The surface covered by this nanobody is a helical face of a bacterial antibiotic biosynthesis monooxygenase, where small and nonpolar residues lie among acidic side chains and a glutamine.

Target sequence: MSNALTWIVLMSVRDGELDNARTLMREMVESTQAEPGTLAYEWFLTEDSSTCHLYERYADSDAAMVHIGTFGQKYAERFMGCFEPTNVHVYGEPSAEARTALDEFDATYFGTFGGFFR

Starting nanobody: QVQLQESGGGLVQPGGSLRLSCAASGDIFSIFIVGWYRQSPGKQRELVATIFKSGYTAHVYSVKGRFTISRENAKNAWYLQMNSLKPEDTGVYYCHAVDRGFKSSWGQGTQVTVSS

Folding the sequences together gives this model.
């Protein structure tokens, strides 16, 4: 059974903040590349750049906690200045600690129903 | 608004230990995450350790198991236990708190000097 934890952050880009959002995204990607337990970290924009989805995958809940800690400490305030999150959808079986942390983001949880990841 | 005050810094020989303390006052129930940063001379602040409201620690900077972050709920205080100190650990150490609105609060810092 996989311990991997995946989520998607659904958000809009605040009016006039696209350049700041791009700068922040690049900083967060560089920081996240140093996290050995982060398996995927991909940002997607609609053609008009008004809506952004962030796809994240972690080897396990401990790896997820490392990322959440770094986000909260280094990036959260700037992030909320550039983006307006609307939903966080979490896939997998988070530990009690990971669930407690993700609840601070009003996450919706989807348990494993089937399938595989290569 | 949260106010933070660090203490416990000082001069120590290589291989020694120090315990830093961070006392919080004000709107302390809004804090969901606390971290310790350090700033070495001529460098930018770097995150050393993080602790969540639940007490779970997330390891974001490796000091090879030499540092341990902890919390004492009864005192509204956080600690950084620093063992096997090295000259490169010299710097100003800051306590940092993030509330549920994602607002940052910083302490004034405490100096740690490890003389070789």
């Amino acid at each position: 059974m996989s311990n991997a934890l995946t989520w998607i952050v659904l958000m809009s880009v605040r009016d006039g903040e696209l350049d700041n959002a791009r700068t922040l995204m690049r900083e967060m990607v560089e920081s996240t590349q140093a996290e050995p337990g982060t398996l995927a970290y991909e940002w997607f924009l609609t053609e008009d750049s008004s809506t952004c989805h962030l796809y994240e995958r972690y080897a396990d809940s401990d790896a997820a906690m490392v990322h959440i800690g770094t986000f909260g400490q280094k990036y959260a305030e700037r992030f909320m200045g550039c983006f307006e999150p609307t939903n966080v959808h979490v896939y997998g079986e988070p530990s009690a600690e990971a669930r407690t942390a993700l609840d601070e983001f009003d996450a919706t949880y989807f348990g494993t129903f089937g399938g595989f990841f290569r | 608004q949260v106010q933070l005050q660090e203490s416990g810094g000082g001069l120590v020989q290589p291989g020694g230990s120090l315990r830093l303390s961070c006392a919080a006052s004000g709107d302390i129930f809004s804090i969901f995450i606390v971290g310790w940063y350090r700033q070495s001379p001529g460098k930018q602040r770097e995150l050393v350790a993080t602790i969540f409201k639940s007490g779970y620690t997330a390891h974001v900077y490796s000091v090879k198991g030499r540092f341990t972050i902890s919390r004492e709920n009864a005192k509204n205080a956080w600690y950084l236990q620093m063992n096997s100190l090295k000259p490169e650990d010299t710097g100003v150490y800051y306590c940092h708190a993030v509330d549920r609105g994602f607002k940052s609060s910083w302490g004034q810092g405490t100096q740690v000097t490890v003389s070789s």

Numbering is sequential along each chain and follows no antibody scheme. The structures and binding effects described here come from prediction, not measurement.

One stretch of the covered face runs from target D62 to M80, and another from E97 to F105. All three binder CDRs reach this surface, as do framework residues Y37 and L47. Each design is made from the best one so far, the baseline, and compared with it. Replacements are always in the binder.

F32R in CDR1, with F102H in CDR3, is predicted to weaken binding greatly. In the baseline, F32 lies against target E104, and F102 rests on target A76, M80 and F105. The variant has no reliable pose. Histidine probably suits that nonpolar patch poorly, although the arginine may share the blame.

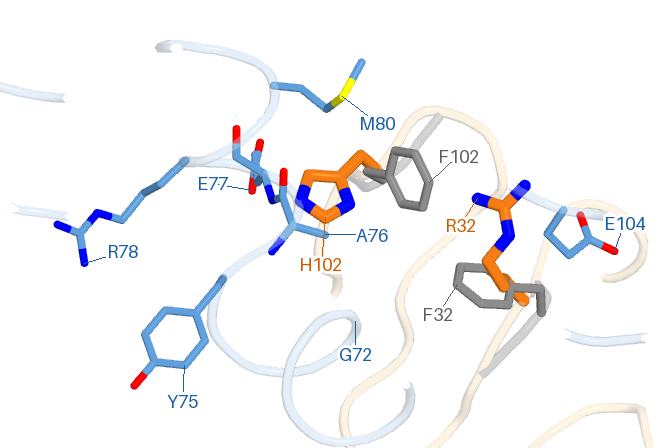
F32R and F102H are overlaid on the earlier pose near target A76, M80 and E104, with old side chains gray, new ones orange and target residues blue. In every panel, a dashed line is a polar contact in that particular model; the text counts only contacts that most of the models share.

Carrying I33W in CDR1 and S104T in CDR3, the modelled complex appears much less stable. I33 sits against target G69, while S104 only grazes target E77. No dependable placement emerges. A glycine lets a partner come close to the helix backbone, and tryptophan may be too bulky for so close an approach.

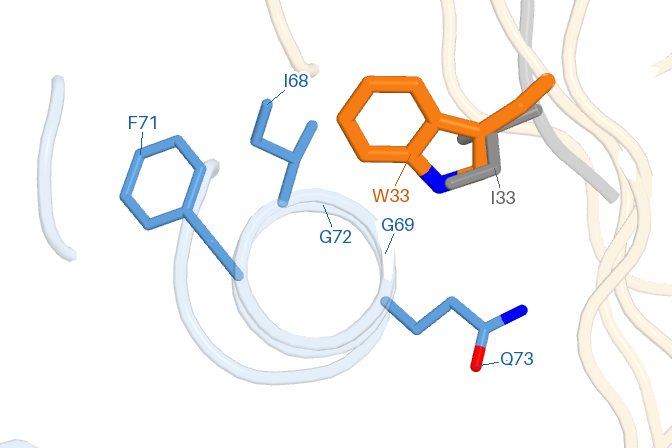
I33W is shown with target G69, G72 and Q73.

For S54G and Y56N, both in CDR2, predicted binding is far lower. S54 has little contact, but Y56 hydrogen-bonds to target D62 and lies across M65 and E97. The new pose is uncertain. Asparagine cannot match the ring's broad surface, and glycine may loosen the loop.

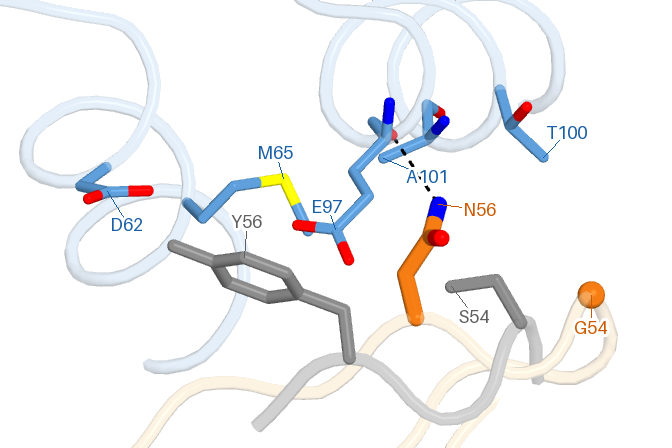
S54G and Y56N are shown with target D62, M65 and E97.

Relative to the baseline, I33L in CDR1 with R100K in CDR3 seems to favor complex formation strongly in the prediction. Where isoleucine touches target G69, leucine touches G72. The salt bridge from R100 to target E104 gives way to simple packing by lysine. Leucine branches farther from the backbone and may fit the flat glycine surface better, but the two contributions cannot be separated. This design becomes the baseline.

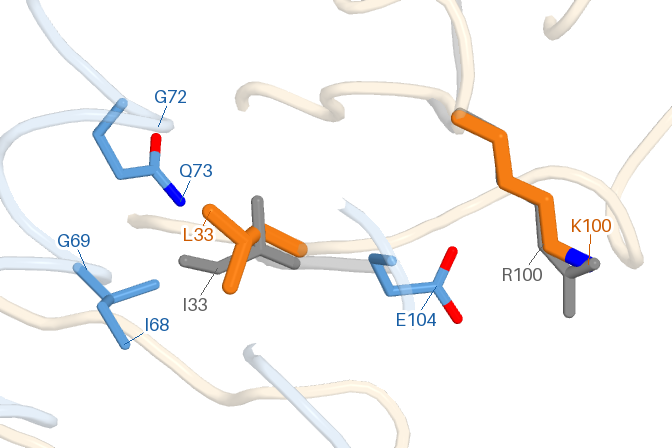
I33L and R100K are shown with target G69, G72 and E104.

With S54A in CDR2 and V98M in CDR3, the predicted outcome is a large loss of affinity. Both original residues barely reach the target, S54 at E97 and T100, and V98 at G72 and Q73. The variant cannot be placed with confidence, and such light contacts do little to explain why.

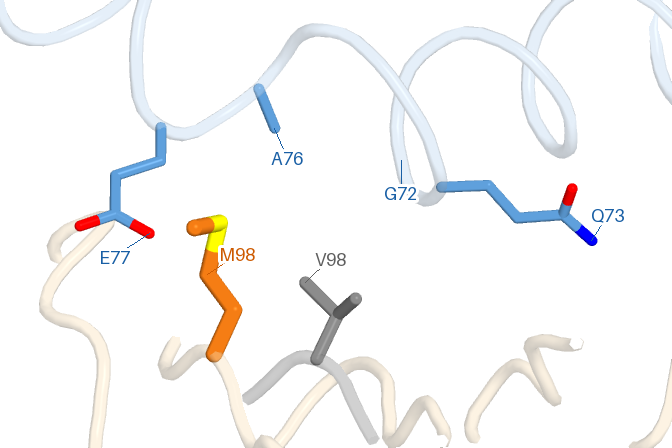
V98M is shown with target G72, Q73 and A76.

The CDR3 pair F102H and S104H is expected to weaken binding sharply. F102 covers target A76, M80 and F105, and S104 now hydrogen-bonds to target E77. The model settles on no firm pose. F102H is common to this design and the first, which suggests that the patch needs a nonpolar ring, though the replacement is never tested alone.

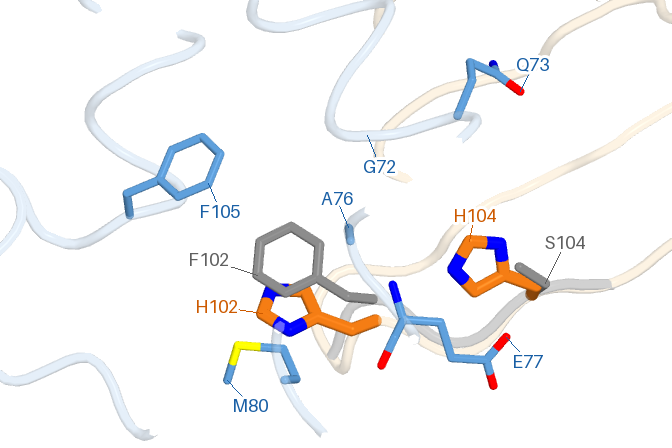
F102H and S104H are overlaid on the earlier pose beside target A76, E77, M80 and F105.

Carrying Y56F alone in CDR2, the computed complex appears more stable. Removing the hydroxyl ends the hydrogen bond to target D62, but the ring still covers M65 and E97 and now packs against D62 as well. An exposed hydrogen bond competes with water and may repay little of the cost of desolvating its partners, so the ring appears to be what matters. F56 is carried forward.

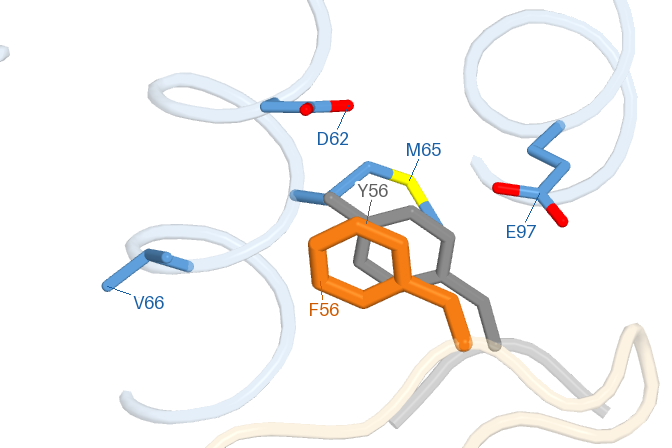
Y56F is shown with target D62, M65 and E97.

For K53S and T57A in CDR2, predicted binding is higher. K53 forms a salt bridge with target E104 that serine gives up, and neither threonine nor alanine at 57 makes lasting contact. The contacts do not account for the gain, but that salt bridge is evidently dispensable in the model. Both replacements join the baseline.

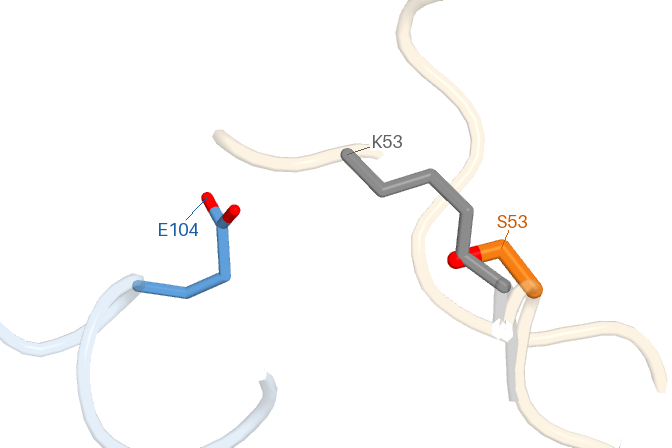
K53S is shown with target E104.

Relative to this baseline, L33G in CDR1 with F56Y in CDR2 is predicted to disfavor complex formation strongly. Tyrosine restores the hydrogen bond to target D62, while glycine gives up leucine's packing on target G69 and G72. The backbone at binder positions 33 and 35 now hydrogen-bonds to target Q73 and binder L47 reaches target T70, but binder F32 leaves target A101. The added hydrogen bonds apparently do not make up for the lost packing.

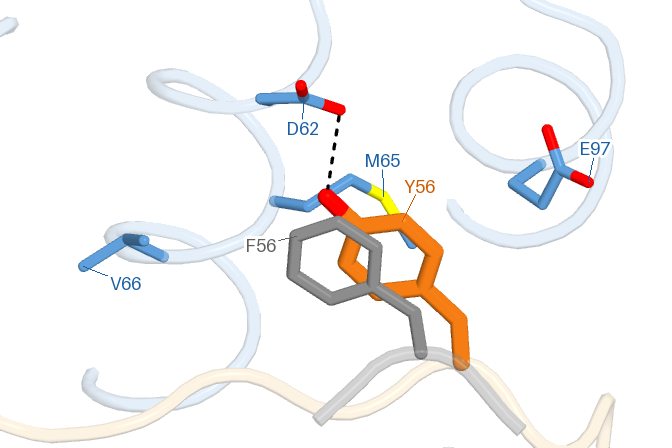
F56Y is shown with target D62, M65 and E97.

With S104R in CDR3, the predicted outcome is a loss of affinity. Serine hydrogen-bonds to target E77. Arginine, despite its complementary charge, only lies against that glutamate and bonds instead to the backbone of target Q73. Binder L33 gains contact with Q73, but binder Y37 stops packing there and F32 loses target A101. The long side chain seems to disturb the fit around it.

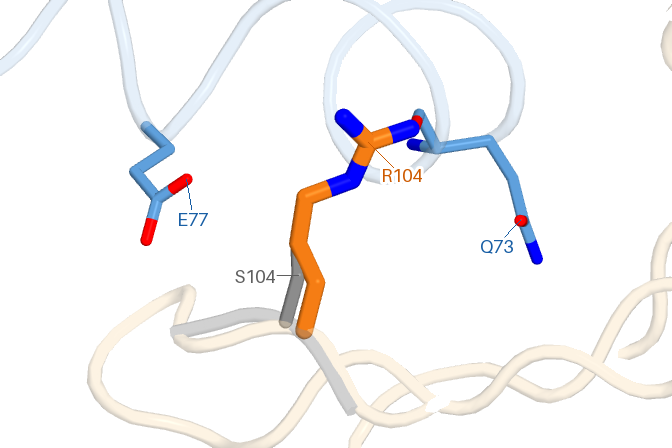
S104R is shown with target Q73 and E77.

F32V in CDR1 is computed to weaken binding. Phenylalanine spans target I68, A101 and E104, whereas valine reaches only E104. Binder V98 also loses its packing on target G72 and Q73, and binder K100 its packing on E104. Nonpolar character alone seems insufficient here, since the ring's reach links both stretches of the surface and may help seat CDR3.

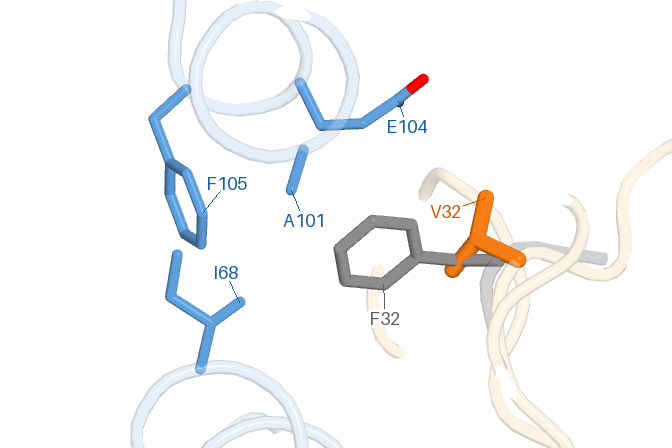
F32V is shown with target I68, A101 and E104.

Carrying L33I in CDR1 and S54N in CDR2, the modelled complex appears less stable. Isoleucine contacts target G72 and Q73 in place of G69 and G72, and binder V98 slips off Q73. Where serine hardly touches the target, asparagine packs against E97 and hydrogen-bonds to its backbone, yet the pair still loses ground. This agrees with a preference for leucine at 33 without isolating it.

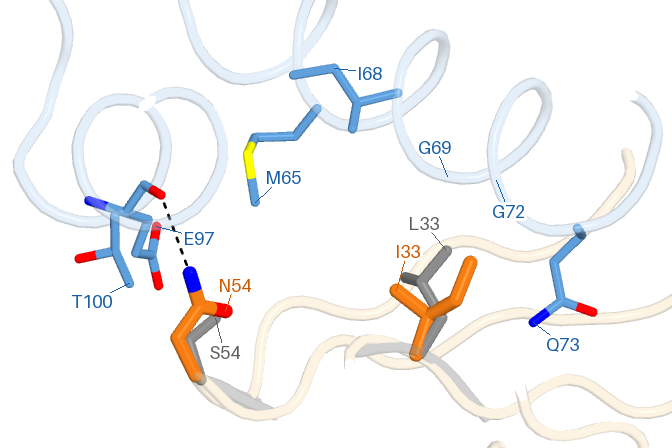
L33I and S54N are shown with target G69, G72, Q73 and E97.

For L33Y in CDR1 and H96Q in CDR3, predicted binding is much lower. L33 covers the two target glycines, and H96 both packs against target Q73 and hydrogen-bonds to it. No trustworthy pose results. Tyrosine may crowd the helix, and flexible glutamine may hold Q73 less well than a ring does.

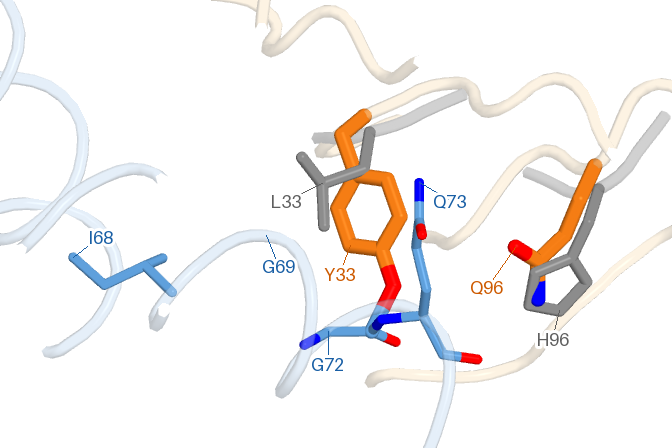
L33Y and H96Q are shown with target G69, G72 and Q73.

Relative to the baseline, G35N in CDR1 with F56L in CDR2 seems to disfavor the predicted complex heavily. G35 just brushes target Q73, and F56 covers target D62, M65 and E97. The variant's position is unresolved. Asparagine adds bulk where there may be no room, while leucine lacks the flat face of phenylalanine.

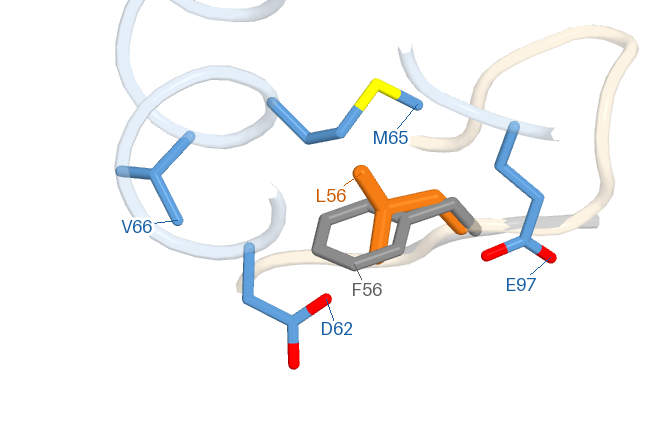
F56L is overlaid on the earlier pose beside target D62, M65 and E97.

With L33D in CDR1 and H96Y in CDR3, the predicted outcome is a steep loss of affinity, again without a credible pose. Aspartate would put a charge where leucine meets target G69 and G72, which have no side chains to compensate it. Tyrosine may be too long to reproduce histidine's hydrogen bond to target Q73. Either could be responsible.

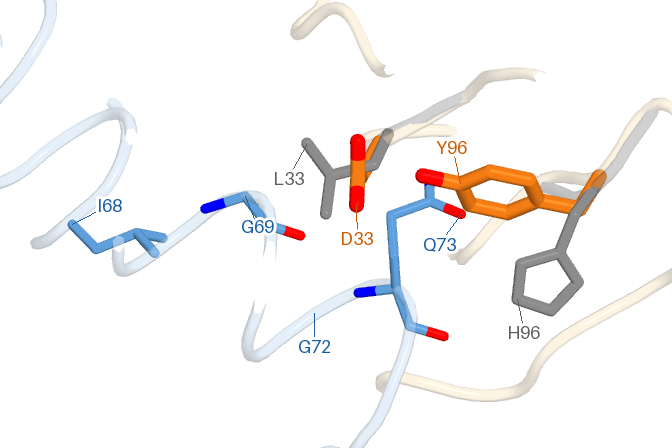
L33D and H96Y are overlaid on the earlier pose beside target G69, G72 and Q73.

S54N in CDR2, with V98L in CDR3, is predicted to weaken binding severely. S54 skims target M65 and E97, and V98 fits against target G72 and Q73. The complex has no well-defined pose. Because S54N retains one when paired with L33I, suspicion falls on the larger side chain at 98, as it may for V98M.

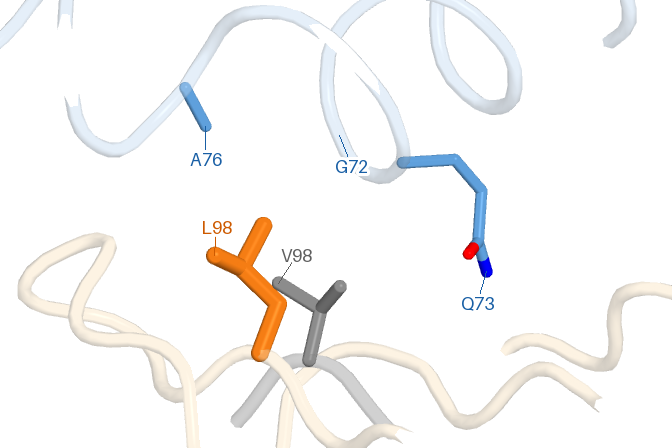
V98L is shown with target G72, Q73 and A76.

The best design overall carries I33L, K53S, Y56F, T57A and R100K. Its interface is modelled with confidence, and its predicted binding is far better than that of the starting nanobody.

Final nanobody: QVQLQESGGGLVQPGGSLRLSCAASGDIFSIFLVGWYRQSPGKQRELVATIFSSGFAAHVYSVKGRFTISRENAKNAWYLQMNSLKPEDTGVYYCHAVDKGFKSSWGQGTQVTVSS

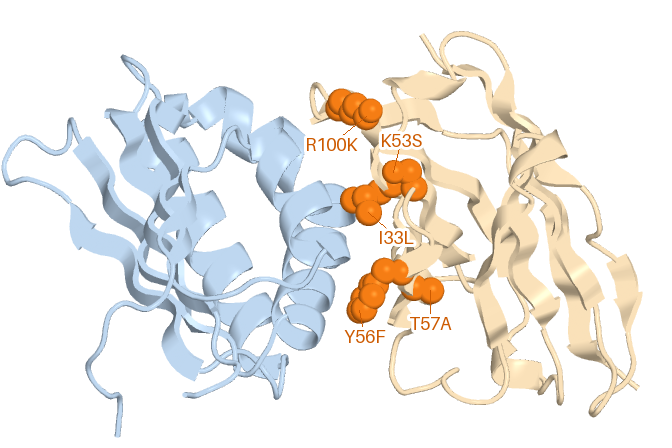
The whole final complex is shown with the target pale blue, the binder pale orange and the side chains that differ from the start as orange spheres.

The predictions favor a binder that lays nonpolar side chains closely along these helices. Phenylalanine suits binder position 32, over target I68, A101 and E104, and position 56, over D62, M65 and E97. Binder F102 covers target A76, M80 and F105, and binder F52, which is never varied, covers M65, I68, G69 and A101. The glycine surface at target G69 and G72 appears best served by leucine at 33, with a compact valine at 98.

The favored polar contacts are few and closely placed. Binder Y37, T50 and H96 hydrogen-bond to target Q73, and a small serine at 104 bonds to target E77. Salt bridges to target E104 appear unnecessary. The predictions argue against shrinking the phenylalanines or making them polar and against lengthening S104. Less certainly, since the evidence comes from paired replacements, they also discourage glycine, a charge or a ring at 33, added bulk at 35 or 98, and the loss of H96.